# Editing a nanobody against a YolD-like protein

Target, a YolD-like protein: MAKAKVAKRPTRDEFELEELGNQLVDAKNEDSEILLTVWGRSEQVRGVIVNMDSRTRLVHVQDAEVLNKVPFMDIMRVDYPRD

Starting nanobody: QVQLQESGGGLVAAGGSLRLSCAASGNTSGIYKFGWYRQAPGKERELVASIHILVPPRYADSVKGRFTISRDNAKNTVYLAMASLKPEDTAVYYCAAQVASGGGRRPRRRDDYDYWGQGTQVTVSS

Backbone model:
């Protein structure tokens, strides 16, 4: 009987991760509203980055009065809303 | 403007340890990445380690397990702890920093550091 594989977060190489990290830094520095595609979540996280905690590597995204703390390693993609 | 000053270099016997420091001064609030590079005579400058505000630290294969990069944000200082030193580690070590720029910039290439220190010599005797 073949062993079932456990689903896991896609592996990204160091260059892809650095590009993603730089996108988030730029978005915070510009105070841009963003949409984050997050591993394990069906809905994107929308808002403005208000903090990036280097100790925990959590990205703090504010949407009105809701604050989302998203682990960097779970962020798959950064998009900018088109409104 | 940012200035970077390396310290902690010197002569050490093979198998020994050194800790390099890089103190950043000036307008440091936008620094999001530091790197340590080294250059031996007759060779190209190479990445040793880098530390990013979000991305896990990166190391050259030749130093993995022996070197550790860390930062102290309160002191605007980055460190390179070097252990199990080998003669091949002999080089001038440079600190580099990338600063976030406001508006309009494209993602930077990984070697596109804004500021560089003047270097500190590390010599490992056999």
């Amino acid at each position: 009987m073949a062993k079932a594989k456990v689903a896991k977060r896609p592996t990204r190489d160091e260059f892809e991760l650095e590009e993603l990290g730089n996108q988030l830094v730029d978005a915070k520095n510009e105070d841009s509203e963003i949409l984050l595609t997050v591993w394990g979540r069906s809905e994107q996280v929308r808002g403005v980055i208000v903090n990036m905690d280097s100790r925990t590597r959590l990205v703090h995204v504010q949407d009105a009065e809701v604050l989302n703390k998203v682990p960097f390693m779970d962020i798959m993609r950064v998009d900018y809303p088109r409104d | 403007q940012v200035q970077l000053q390396e310290s902690g270099g010197g002569l050490v016997a093979a198998g020994g340890s050194l800790r390099l420091s890089c103190a950043a001064s000036g307008n440091t609030s936008g620094i999001y990445k530091f790197g340590w590079y080294r250059q031996a005579p007759g060779k190209e400058r190479e990445l040793v380690a880098s530390i990013h505000i979000l991305v896990p630290p990166r190391y050259a294969d030749s130093v993995k397990g022996r070197f550790t990069i860390s930062r102290d944000n309160a002191k605007n200082t980055v460190y390179l702890a070097m252990a199990s030193l080998k003669p091949e580690d002999t080089a001038v070590y440079y600190c580099a920093a990338q600063v976030a720029s406001g508006g309009g910039r494209r993602p930077r290439r990984r070697d596109d550091y804004d500021y560089w220190g003047q270097g500190t010599q590390v010599t490992v005797s056999s």

Numbering runs sequentially along each chain, not by an antibody scheme. The target site is mostly helical, combining acidic E14, E18 and D26, polar N22 and N29, and nonpolar F15, L17, L24, V25, F72 and M73. Strands contribute M52, R57 and V59, and a loop adds S54.

All structures and binding effects here come from computation, not experiment. Each step edits the binder's parent sequence, the best design so far.

## Step 1: I53V

Binder I53, in CDR2, rests against target M52 and S54. Is valine worth trying?

Result: Probably, yes. A gain in binding is predicted, and V53 joins the parent sequence. Both contacts remain, so they leave the gain unexplained; the smaller side chain may simply fit more easily.

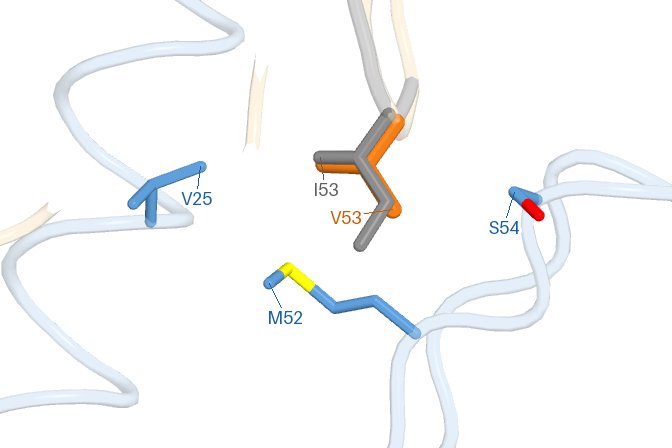
I53V beside target V25, M52 and S54, with the old side chain gray, the new one orange and target residues blue. These views use one predicted model apiece and draw its polar contacts as dashes; the text counts only contacts that most of the models share.

## Step 2: H52T

Binder H52, in CDR2, lies against target G21 and hydrogen-bonds to N22. Does threonine gain or lose predicted affinity?

Result: It loses a great deal. The complex cannot be modelled reliably. Threonine may be too short to cover G21 and reach N22.

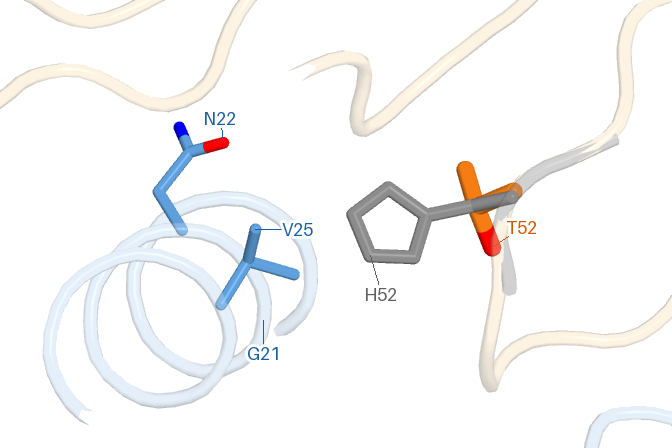
H52T with target G21, N22 and V25.

## Step 3: P56S

Binder P56, in CDR2, contacts target M73. What is the verdict on serine?

Result: Unfavorable, with weaker predicted binding. Serine hydrogen-bonds to target R57 but leaves M73. Proline's nonpolar ring and rigidity probably count for more.

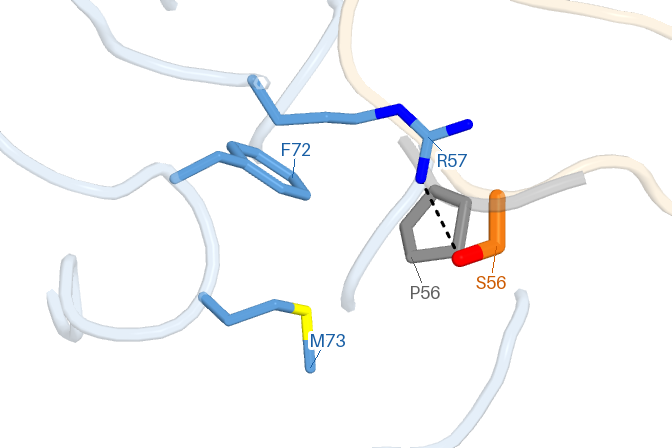
P56S with target R57, F72 and M73.

## Step 4: Y32R, K33E, S101L

In CDR1, Y32 lies against target N22 and V25, and K33 forms a salt bridge with E18. CDR3's S101 grazes N29. Do these edits enhance predicted binding?

Result: No, it is greatly diminished. R32 pairs with target D26 and L101 brushes E30, but E33 puts negative charge beside E18. Repulsion is a plausible contributor, though untested alone.

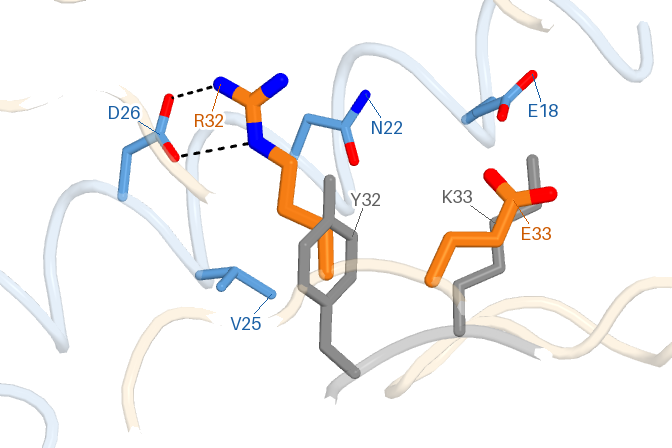
Y32R and K33E with target E18, N22, V25 and D26.

## Step 5: R110N

Binder R110, in CDR3, leans on target E18. What does asparagine do?

Result: It impairs predicted binding. The E18 contact survives, leaving no obvious cause; perhaps asparagine offers too little nonpolar surface.

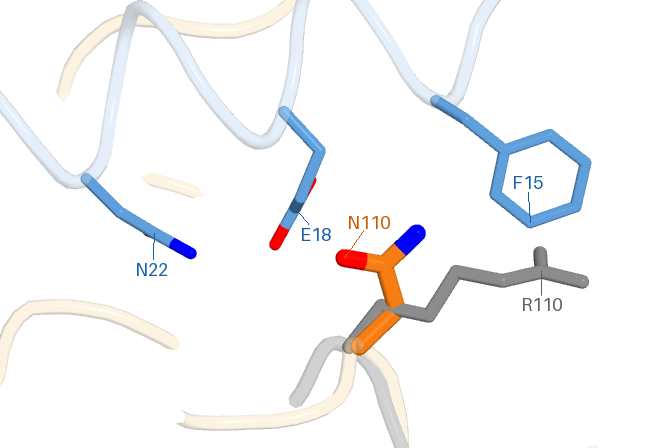
R110N with target F15, E18 and N22.

## Step 6: P57I, Q98R, R110I

Binder P57 (CDR2) grazes target R57, Q98 (CDR3) has no lasting contact, and R110 meets E18. Is this trio worthwhile?

Result: Probably, yes. Stronger binding is expected, and all three edits carry forward. I110 adds target F15 to its E18 contact, while I57 and R98 touch the target only lightly. Covering the aromatic ring may outweigh a lost hydrogen bond from binder N73 to target S54, but no edit is isolated.

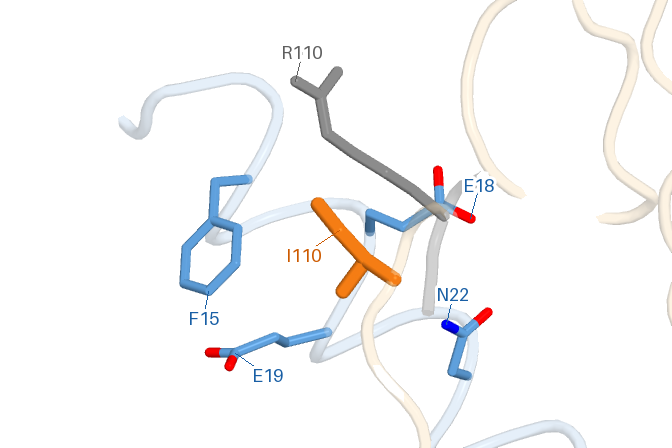
R110I with target F15, E18, E19 and N22.

## Step 7: S29D, Y32K, A100P

Binder S29 (CDR1) makes no stable contact. Y32 hydrogen-bonds to target N22 and covers V25, and A100 (CDR3) meets N29. Does predicted affinity rise or fall?

Result: It falls sharply. No dependable binding arrangement emerges, so contacts cannot tell us which edit is responsible.

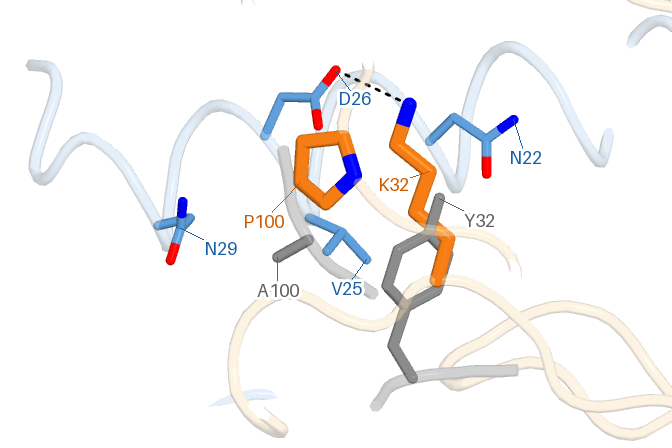
Y32K and A100P with target N22, V25, D26 and N29.

## Step 8: Y32K

Now only Y32, the partner of target N22 and V25, changes. How does lysine fare?

Result: Very unfavorably, with much weaker predicted binding. K32 pairs with target D26 but loses the N22 hydrogen bond. The binder shifts, giving up contacts with target L17, N29 and S54. A salt bridge apparently cannot replace tyrosine's ring and hydroxyl, and this edit could by itself account for step 7.

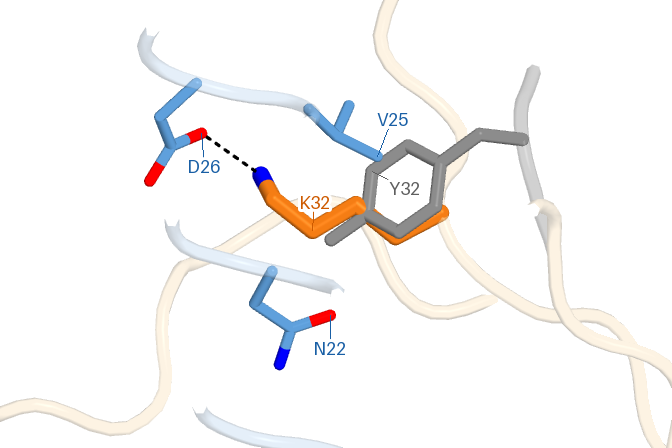
Y32K with target N22, V25 and D26.

## Step 9: V53I, I57L, A100K

Binder V53 contacts target M52 and S54, I57 skims target R57, and A100 meets N29. Is predicted binding enhanced?

Result: No, diminished. I53 and L57 keep the same partners, but K100 approaches target K28, and Y32 packs less against N22. Charge repulsion may add to the cost of undoing step 1.

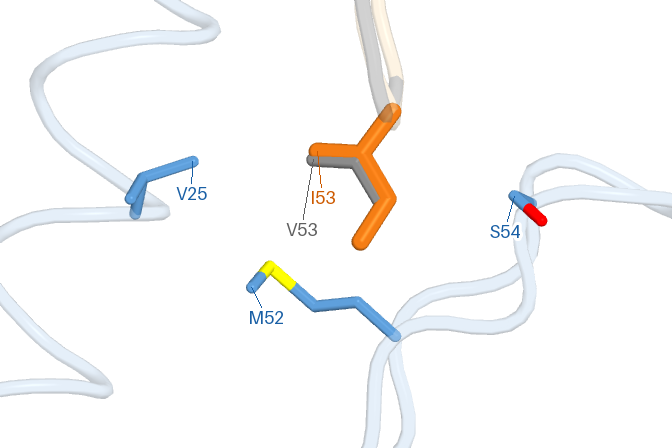
V53I with target V25, M52 and S54.

## Step 10: V53I, V55I, I110R

Binder V53 sits against target M52 and S54, V55 (CDR2) against L17, E18 and F72, and I110 against F15 and E18. What do these edits do?

Result: They severely impair predicted binding. I53 adds a backbone hydrogen bond to target R57, I55 reaches G21, and R110 trades its packing for a salt bridge with E14. Extra CDR2 bulk and uncovering F15 may both hurt.

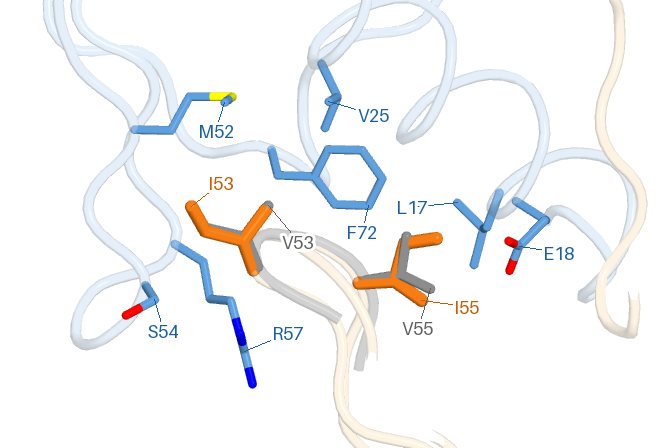
V55I and V53I with target L17, E18, V25, M52, S54, R57 and F72.

## Step 11: Y32F, L54Y, P56I

Binder L54 (CDR2) nestles among target L24, M52, V59 and F72, its backbone hydrogen-bonding to R57. Y32 engages N22 and V25, and P56 meets M73. Are these edits worth making?

Result: Probably not; binding is predicted to fall steeply. Y54 loses target L24, V59, F72 and the backbone bond, suggesting that tyrosine does not fit this hollow. F32 cannot hydrogen-bond to N22, and I56 moves to E14, so the blame may be shared.

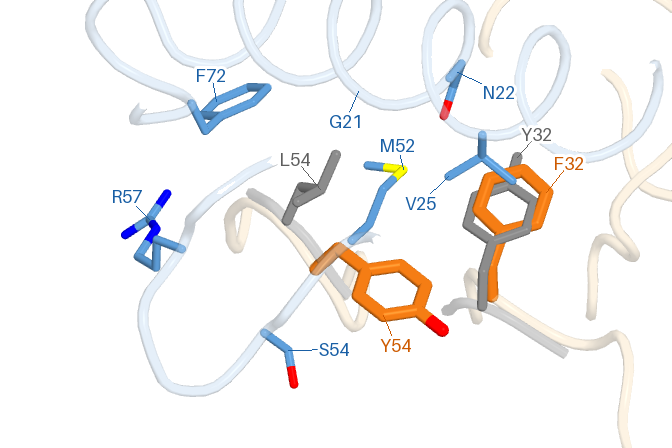
L54Y and Y32F with target G21, N22, V25, M52, S54, R57 and F72.

## Step 12: V55L, P56E, I110R

Binder V55 touches target L17, E18 and F72, P56 touches M73, and I110 covers F15 and E18. Is predicted affinity gained or lost?

Result: Much is lost. L55 keeps its partners, but E56 leaves M73 and R110 turns from F15 to E14. Losing two nonpolar contacts is a likely reason.

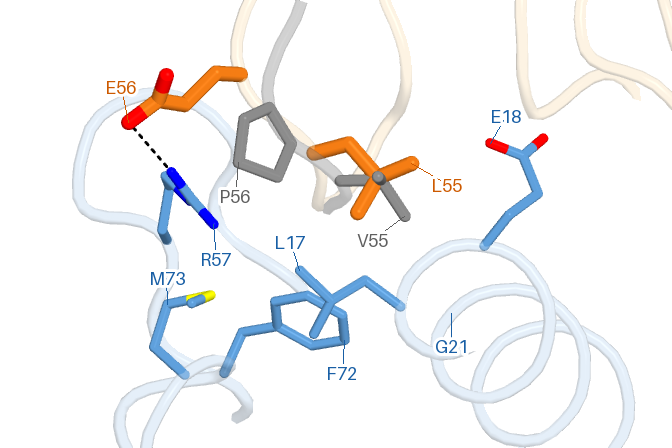
V55L and P56E with target L17, E18, G21, R57, F72 and M73.

## Step 13: G30L, A100P, I110V

Binder G30 (CDR1) has no regular partner, A100 meets target N29, and I110 lies on F15 and E18. What is the verdict?

Result: Favorable: predicted binding improves, and all three edits enter the parent sequence. L30 brushes target N29, P100 adds V25, and V110 adds E19 and a backbone hydrogen bond to N22. CDR3 may sit more snugly, though credit cannot be divided. A100P, also present in step 7, is evidently tolerated here.

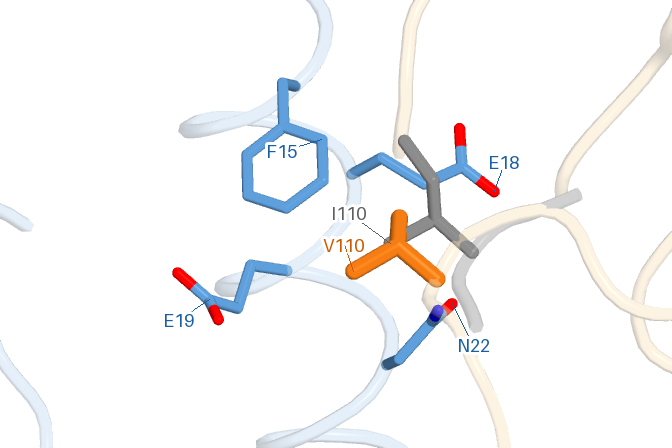
I110V with target F15, E18, E19 and N22.

## Step 14: V53Y, R58Y, V110R

Binder V53 contacts target M52 and S54, R58 (CDR2) forms a salt bridge with E14, and V110 engages F15, E18, E19 and N22. Do the replacements enhance predicted binding?

Result: No, it drops markedly. Y53 keeps its partners, while Y58 loses the salt bridge. R110 pairs with E14 and still touches F15, but gives up E19 and N22. Rearranged charge pairs seemingly cannot make up for close fit.

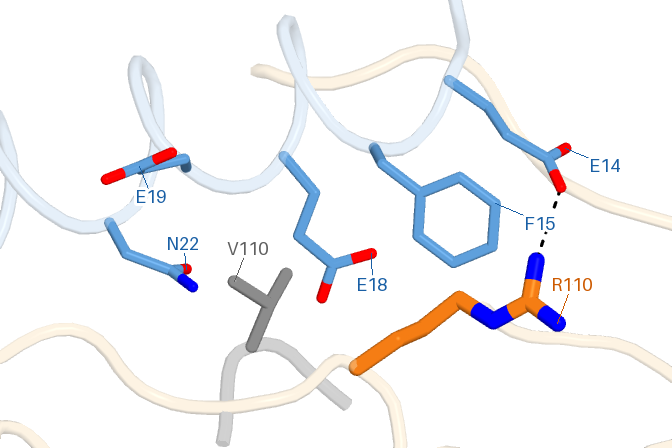
V110R with target E14, F15, E18, E19 and N22.

## Step 15: Y32F, P56I, R98Q

Binder Y32 hydrogen-bonds to target N22 and covers V25, P56 meets M73, and R98 grazes N22. What effect do these edits have?

Result: They strongly impair predicted binding. F32 retains only V25, while I56 and Q98 make no lasting contact. As in step 11, losing the hydroxyl and the proline together may loosen the interface.

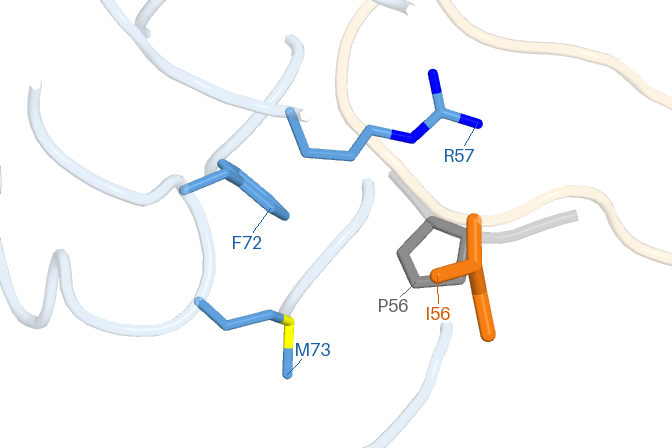
P56I with target R57, F72 and M73.

## Step 16: R108F

Binder R108, in CDR3, just brushes target D26. Is phenylalanine worth it?

Result: Probably not; weaker binding is expected. F108 reaches target F15, E18, E19 and N22, but V110 loses E19 and its bond to N22, and L54 loses its bond to target R57. The ring appears to compete for surface already occupied.

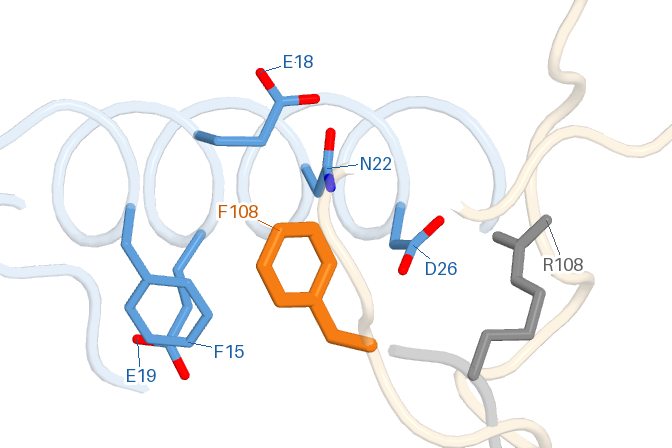
R108F with target F15, E18, E19, N22 and D26.

## What this target wants

The best design comes from step 13 and carries G30L, I53V, P57I, Q98R, A100P and R110V. It is predicted to bind far better than the starting nanobody, with a confidently modelled interface.

Final sequence: QVQLQESGGGLVAAGGSLRLSCAASGNTSLIYKFGWYRQAPGKERELVASIHVLVPIRYADSVKGRFTISRDNAKNTVYLAMASLKPEDTAVYYCAARVPSGGGRRPRRVDDYDYWGQGTQVTVSS

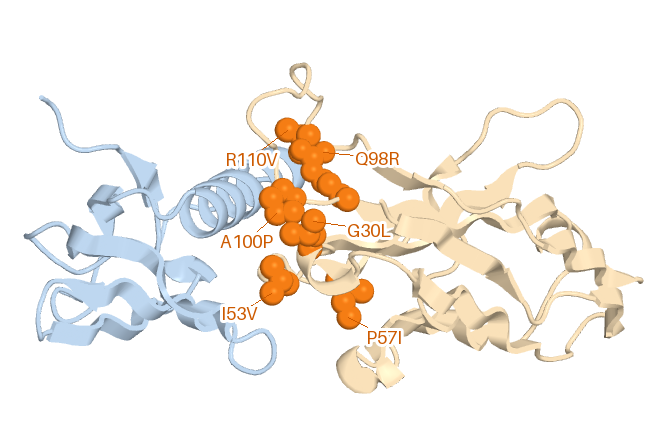
The final complex, with the target pale blue, the binder pale orange and side chains that differ from the start as orange spheres.

The predictions favor a compact, nonpolar CDR2: V53 against target M52 and S54, L54 among L24, M52, V59 and F72, V55 against L17 and F72, and P56 against M73. Binder H52 and Y32 supply rings that hydrogen-bond to target N22, while positive K33 and R58 pair with E18 and E14. In CDR3, the favored combination puts P100 against target V25 and N29, and small, branched V110 against F15, E18 and E19.

They disfavor replacing Y32, H52 or P56 with the residues tried, and crowding V110 with a ring at 108. On the less certain evidence of combined edits, they also disfavor bulkier residues at binder positions 53 to 55, restoring arginine at 110, and placing like charges beside target E18 or K28. A new salt bridge is no guarantee of a predicted gain when it costs existing packing or hydrogen bonds.